User: The target is a bacterial SirA-like domain-containing protein: MHDASTPVQNLAPDEVFDVRGETCPFPAMYSQRKLKKLPAGRVIEILIDHPPAAEETVPGICAEKNWPYHSVKEDGYWRIKVFKTHP
The starting nanobody is: QVQLQESGGGLVQAGGSLRLSCAASGNIDSDWILGWYRQAPGKEREFVAGIFDSLTEYADSVKGRFTISRDNAKNTVYLQMNSLKPEDTAVYYCAAIDLDDGEYYWGQGTQVTVSS

In silico complex, binder last:
């Protein structure tokens, strides 16, 4: 059970979804499909090595839906934790 | 069980426009990527454009010239091709991609020929 008062970066993910190595253009589309299917109340960590998907598209989806998220840039990819607080 | 039927190809002068259509049948819904690939003679099939939900993606070589769109009521995807160049000459294939297993389903292709 995730506490809505806990910052998303401090929440343990319920699953990790790795889209690194996917051929362009689909990491953003895979991520959107996965977030659409994710049950509300879940925390997912998405691993992405495609800059437009990681820097623009996935954060944009979360911002539009008001889902808390936290992105960390690693060496060659991003880890984006998303708390799907509602549908 | 998935069937895709392309139409709209043909011969056009450089600078002209064409609109391709792909009618999809079978168990495809809004949870699949629909897209267009193309293959020029002697070359490998390459991605052109894809659409999923409200997201679209384009190959760099066609950005600003081609527009993909989808009519969910008709289960049809379109490719509006403007400012065509001889380099766009290829067989264009409709593709449907099941995001759950990554399987590709292909149409038979439609020839687009752009003359100088």
């Amino acid at each position: 059970m995730h506490d809505a008062s806990t910052p998303v970066q401090n929440l343990a993910p319920d699953e990790v979804f790795d889209v690194r190595g996917e051929t362009c253009p689909f990491p953003a589309m895979y991520s959107q499909r996965k977030l659409k299917k994710l049950p509300a109340g879940r925390v997912i960590e998405i691993l992405i090595d495609h800059p437009p998907a990681a820097e623009e598209t996935v954060p944009g989806i979360c911002a539009e839906k008001n889902w808390p998220y936290h992105s960390v840039k690693e060496d060659g990819y991003w880890r984006i934790k998303v708390f799907k607080t509602h549908p | 069980q998935v069937q895709l039927q392309e139409s709209g190809g043909g011969l056009v002068q450089a600078g002209g426009s064409l609109r391709l259509s792909c009618a999809a049948s079978g168990n495809i819904d809004s949870d699949w990527i629909l897209g267009w690939y193309r293959q020029a003679p002697g070359k490998e099939r390459e991605f052109v454009a894809g659409i999923f939900d409200s997201l679209t993606e384009y190959a760099d070589s066609v950005k600003g010239r081609f527009t993909i769109s989808r009519d969910n009521a008709k289960n049809t995807v379109y490719l509006q091709m403007n400012s065509l160049k001889p380099e766009d000459t290829a067989v264009y294939y409709c593709a449907a991609i099941d995001l759950d297993d990554g399987e590709y389903y292909w149409g038979q292709g439609t020839q687009v020929t752009v003359s100088s």
How does it sit?

Reply: All structures and outcomes here are computed predictions, untested by experiment. Numbering is sequential along each chain, not an antibody scheme.

The nanobody's three binding loops, CDR1 to CDR3, and its framework Phe47 cover a mostly helical surface. Hydrophobic side chains gather around the target's Phe26 and Met29, while binder Asp31 pairs with target Lys36, and binder Asp100 with target Arg33 and Lys37.

User: Ile33 in CDR1 rests against target Phe26 and Met29. Would I33L be a step backward?

Reply: No, a predicted step forward, so it joins the running best. Leu33 keeps only Met29, but binder Leu99 picks up Phe26 and binder Glu57 reaches target Ala28. Binder Phe47 leaves Phe26, and binder Asp31 loses a backbone hydrogen bond to target Arg33. The benefit may lie in this wider resettling.

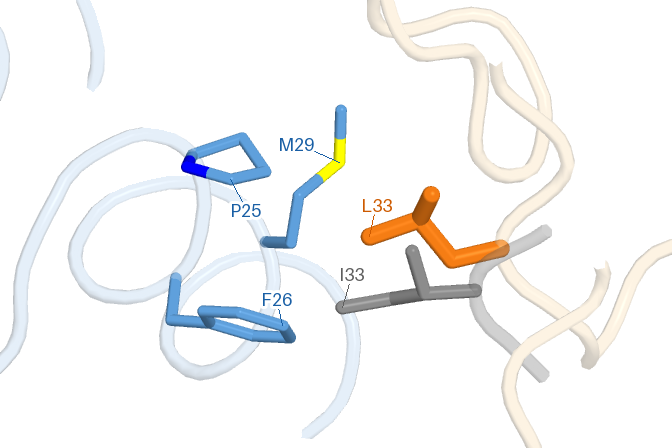
I33L with target Pro25, Phe26 and Met29, showing the old side chain in gray, the new in orange and the target's residues in blue. Only one of the repeated predictions is pictured each time, with dashes for its possible hydrogen bonds; the text follows the consensus of the predictions, so the two can differ.

User: Phe52 in CDR2 contacts target Met29, Gln32 and Arg33. Does F52L leave binding unchanged?

Reply: Yes, predicted binding is about the same, and Phe52 stays. Leucine keeps Met29 and makes a backbone hydrogen bond to Gln32, while binder Asp31 pairs with Arg33. These gains may offset losses that include binder Asp53's hydrogen bond to Gln32 and binder Ile97's contact with target Phe26.

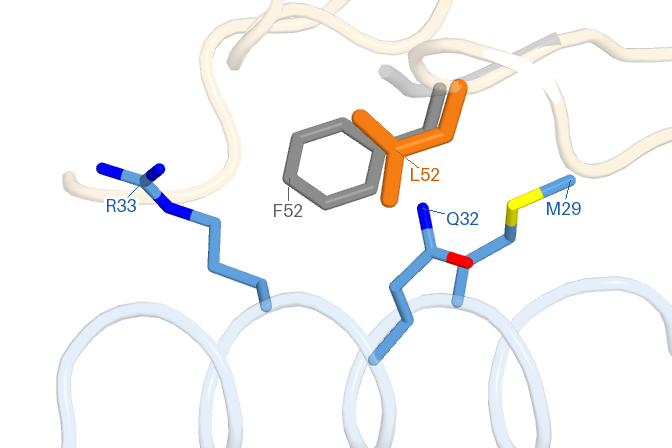
F52L with target Met29, Gln32 and Arg33.

User: How does binding shift, if at all, with F52Y at that same spot?

Reply: It shifts upward in the prediction, and Tyr52 is carried forward. It touches the same three target residues, so the contacts don't explain the gain. A ring with a hydroxyl may better suit the polar Gln32 and Arg33.

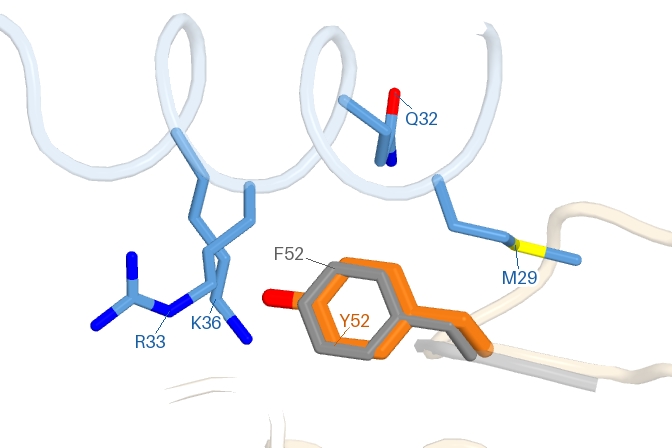
F52Y with target Met29, Gln32, Arg33 and Lys36.

User: Ile97 in CDR3 leans on target Phe26. Is I97G something I'd regret ordering?

Reply: Probably; modelled binding gets worse, so Ile97 stays. Glycine makes no lasting target contact. Removing the side chain likely uncovers part of the aromatic ring and may loosen the loop.

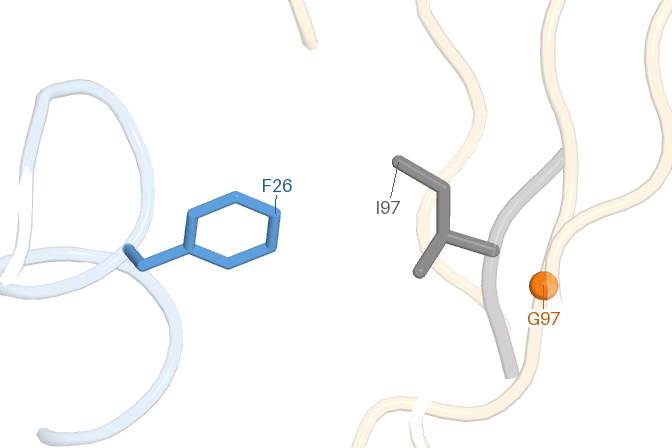
I97G with target Phe26.

User: Binder Ser30 grazes target Lys36; binder Leu55 lies against target Ala28, Met29, Gln32 and Thr57; and binder Leu99 meets target Phe26, Tyr30 and Arg33. Would S30T, L55S and L99F together be a setback?

Reply: Yes, predicted binding worsens greatly, and none is kept. Thr30 still only grazes Lys36. Ser55 trades its packing for a hydrogen bond to Gln32, binder Asp53 loses its own bond there, and Phe99 misses Phe26. Lost hydrophobic packing is a plausible cause, but no single substitution can be blamed.

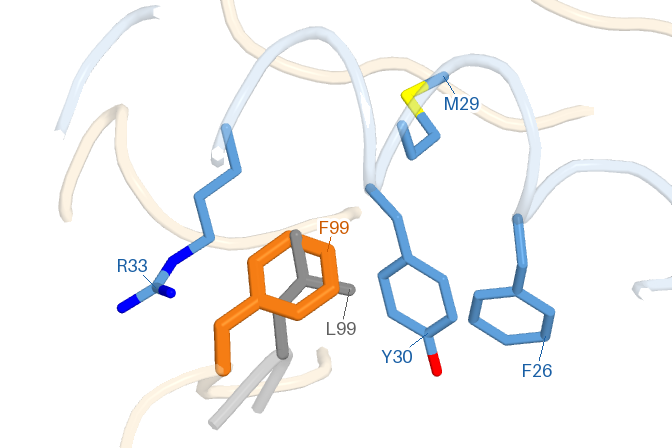
L99F with target Phe26, Met29, Tyr30 and Arg33.

User: Does L55V alone, replacing that same Leu55, leave binding unchanged?

Reply: Yes, roughly, as computed, so the running best stands. Valine holds target Met29 and Gln32 and exchanges Ala28 and Thr57 for Ile61. A smaller hydrophobic side chain seems sufficient here.

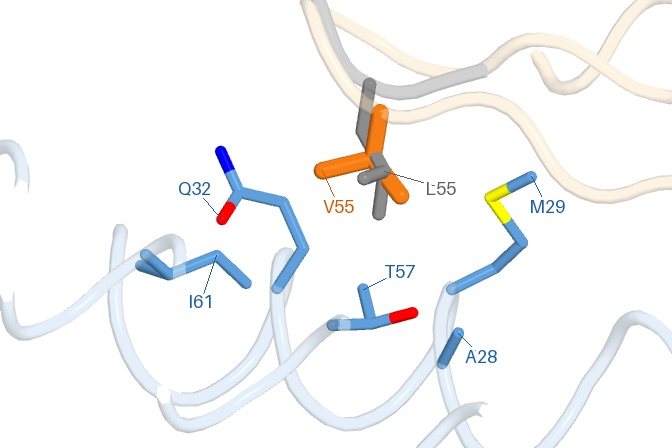
L55V with target Ala28, Met29, Gln32, Thr57 and Ile61.

User: Asp98 in CDR3 has no stable contact with the target. Which way, if any, does D98N move binding?

Reply: Predicted binding hardly moves, and Asp98 remains. Asparagine doesn't engage the target either, suggesting that this charge matters little to the interface.

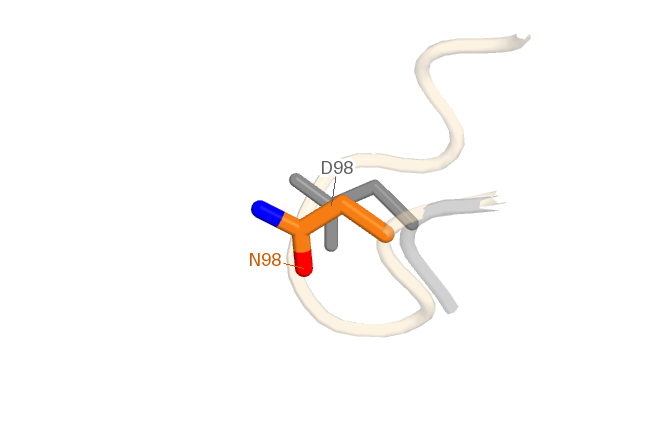
D98N, with no target residue near enough to draw.

User: Back to binder Leu55, on target Ala28, Met29, Gln32 and Thr57. Would I regret ordering L55I?

Reply: Not really; expected binding is about level, and the running best keeps leucine. Isoleucine swaps target Thr57 for Ile61, and binder Asp53 gains a salt bridge to target Lys36. The position appears to accept several aliphatic shapes.

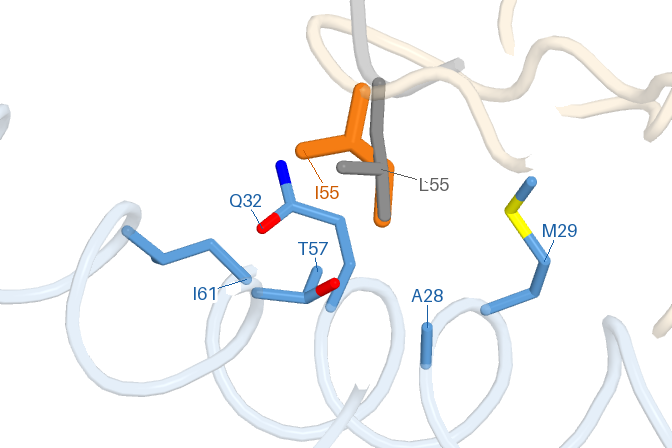
L55I with target Ala28, Met29, Gln32, Thr57 and Ile61.

User: Binder Leu99 sits among target Phe26, Tyr30 and Arg33. Would L99R be a step backward?

Reply: Yes, predicted binding worsens sharply, and Leu99 stays. The binder can't be placed reliably, so there are no new contacts to read. A positive charge beside target Arg33, replacing hydrophobic packing, may be the trouble.

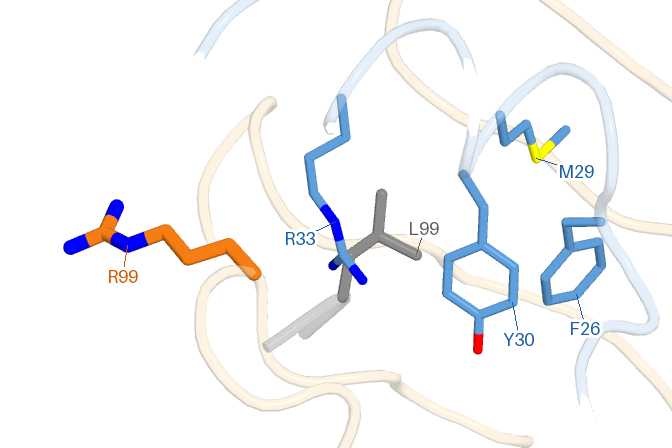
L99R with target Phe26, Met29, Tyr30 and Arg33.

User: Asp53 in CDR2 hydrogen-bonds to target Gln32. Is binding the same after D53S?

Reply: No, computed binding goes far down, so Asp53 is retained. Serine only brushes Gln32, probably being too short to hold the bond. Since F52L lost that bond without a net cost, removing the negative charge near target Lys36 may matter too.

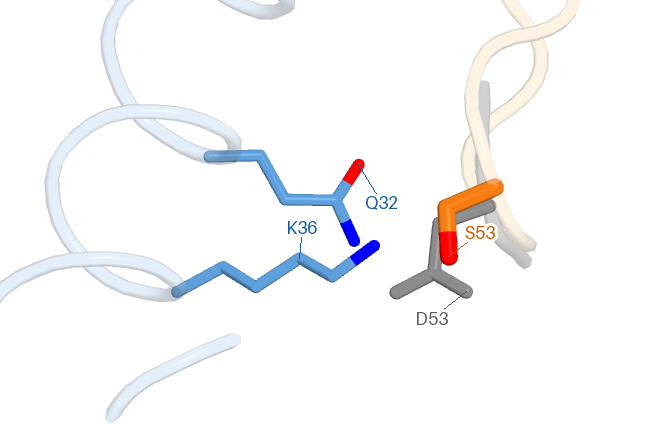
D53S with target Gln32 and Lys36.

User: Gly50 in CDR2 only just reaches target Met29. How does binding shift, if at all, with G50E?

Reply: It shifts steeply downward in the prediction, and Gly50 stays. No trustworthy binding arrangement emerges. Glutamate plausibly forces bulk and charge into a tight space beside the hydrophobic Met29.

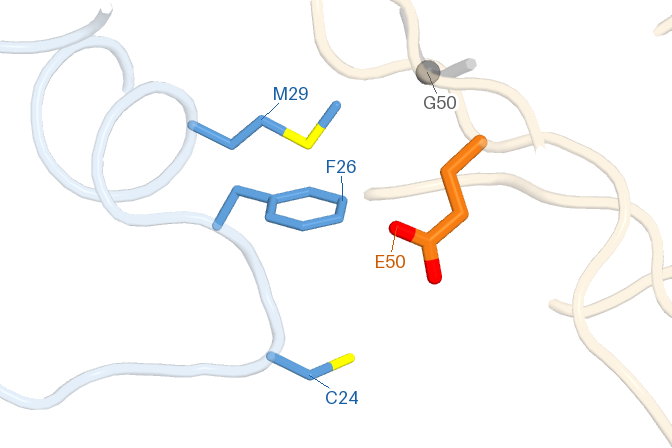
G50E with target Cys24, Phe26 and Met29.

User: Binder Leu55 still covers its patch around target Met29. Binder Glu57 contacts target Pro25, Ala28 and Met29 and hydrogen-bonds to target Thr57, while binder Asp100 pairs with target Arg33. Would I regret combining L55V, E57N and D100L?

Reply: Probably; modelled binding gets much worse, and the set is dropped. The complex is too uncertain to assign contacts. L55V alone was tolerated, so suspicion falls on losing one or both acidic side chains, though this step can't separate them.

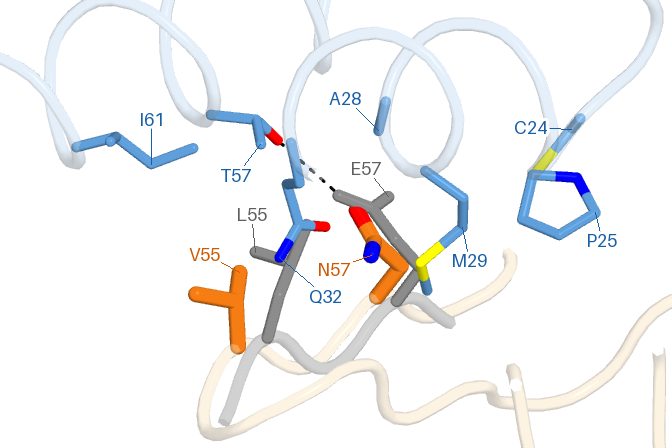
E57N and L55V with target Cys24, Pro25, Ala28, Met29, Gln32, Thr57 and Ile61.

User: Gly102 in CDR3 makes no consistent target contact. Would G102K set the binder back?

Reply: No, it is a predicted advance and enters the running best. Lys102 forms a salt bridge with target Glu22 and lies along target Phe26 and Tyr30, while binder Asp53 gains a salt bridge to target Lys36. Lysine likely fits because its hydrocarbon stem covers the rings while its charged tip reaches the acid.

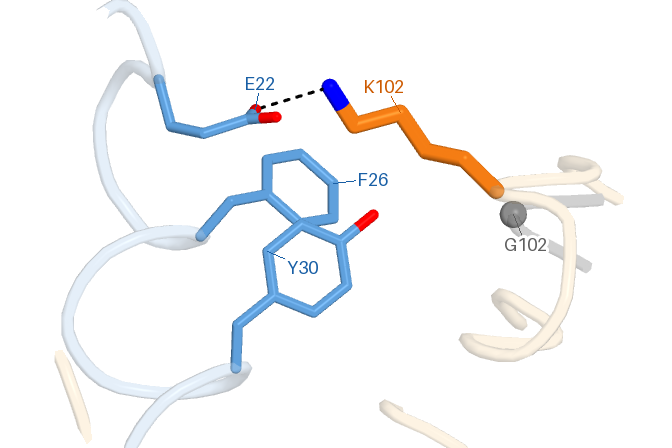
G102K with target Glu22, Phe26 and Tyr30.

User: Binder Leu99 still touches target Phe26, Tyr30 and Arg33. Does L99Y leave binding unchanged?

Reply: No, expected binding falls a long way, so leucine remains. Tyrosine keeps Tyr30 and Arg33 but loses Phe26, and binder Asp53 loses its hydrogen bond to target Gln32. This echoes the step containing L99F, suggesting that a bulky ring can't settle where leucine does.

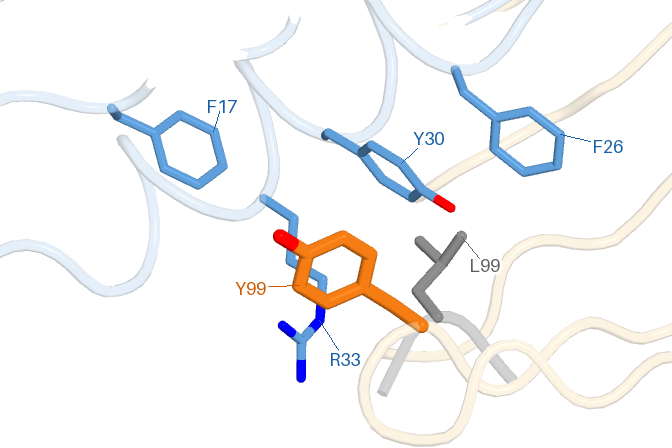
L99Y with target Phe17, Phe26, Tyr30 and Arg33.

User: Binder Ser30 and Ser54 skim target Lys36 and Gln32, respectively, and binder Leu55 contacts target Ala28, Met29, Gln32 and Thr57. How does binding shift, if at all, with S30D, S54F and L55V?

Reply: Predicted binding shifts upward, and all three are carried forward. Asp30 forms a salt bridge with Lys36 as binder Asp53 gives up its own. Phe54 spreads across target Gln32, Ile61, Glu64 and Lys65, and Val55 meets Met29, Gln32 and Ile61. Valine alone changed little earlier, so the new ring, the new charge or both probably contribute, but neither is isolated.

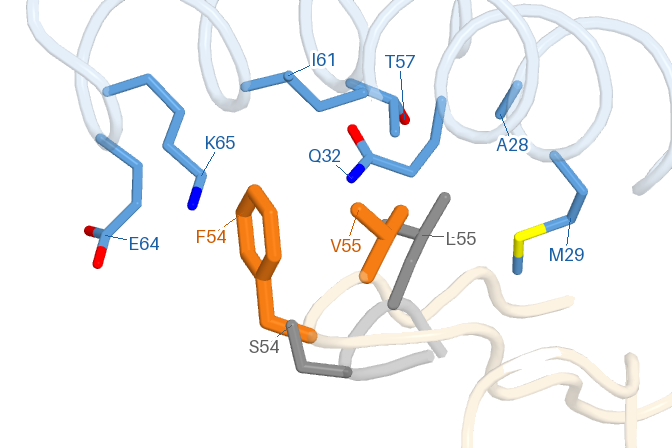
L55V and S54F with target Ala28, Met29, Gln32, Thr57, Ile61, Glu64 and Lys65.

User: Ile51 in CDR2 makes glancing contact with target Met29. Is I51L an order I'd regret?

Reply: Not really; computed binding is essentially unchanged, and Ile51 stays. Leucine's contact with Met29 is just as faint, which may be why the swap matters little.

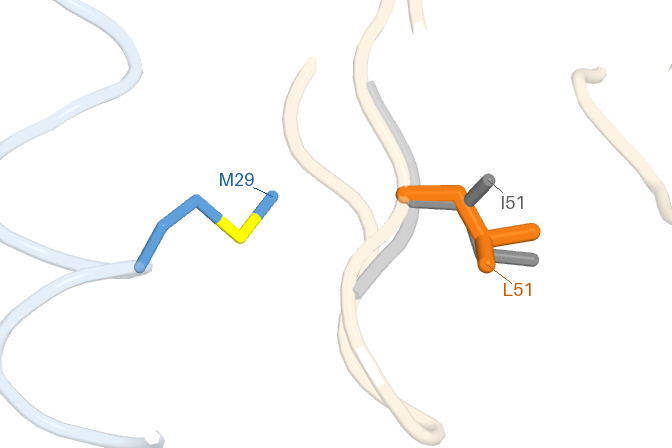
I51L with target Met29.

User: Which design comes out best overall?

Reply: The one carrying S30D, I33L, F52Y, S54F, L55V and G102K. It is predicted to bind far better than the starting design, with a confidently modelled interface.
Its sequence is: QVQLQESGGGLVQAGGSLRLSCAASGNIDDDWLLGWYRQAPGKEREFVAGIYDFVTEYADSVKGRFTISRDNAKNTVYLQMNSLKPEDTAVYYCAAIDLDDKEYYWGQGTQVTVSS

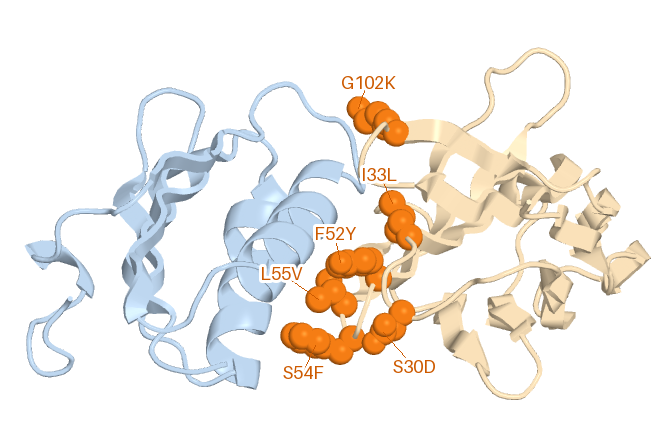
The whole final complex, with the target pale blue, the binder pale orange and the side chains that differ from the start as orange spheres.

User: What does this target want from a binder?

Reply: The predictions favor hydrophobic cover over target Phe26, Met29 and Tyr30, supplied by binder Leu33, Ile97, Leu99 and the stem of Lys102. In CDR2, they favor tyrosine at 52 and an aliphatic residue at 55, where leucine, isoleucine and valine all serve. Binder Phe54, tried only in combination, extends the packing toward target Glu64 and Lys65.

Around that core, they favor matched polar partners. Binder Asp30, Asp31 and Asp100 face target Lys36, Lys37 and Arg33, respectively. Binder Lys102 and framework Lys63 face target Glu22 and Glu56, and binder Asp53 and Glu57 hydrogen-bond to target Gln32 and Thr57.

In the binder, the predictions argue against arginine or a bulky ring at 99, glycine at 97, glutamate at 50 and serine at 53. With less certainty, because the substitutions came in groups, they also discourage serine at 55 and removing the acids at 57 and 100.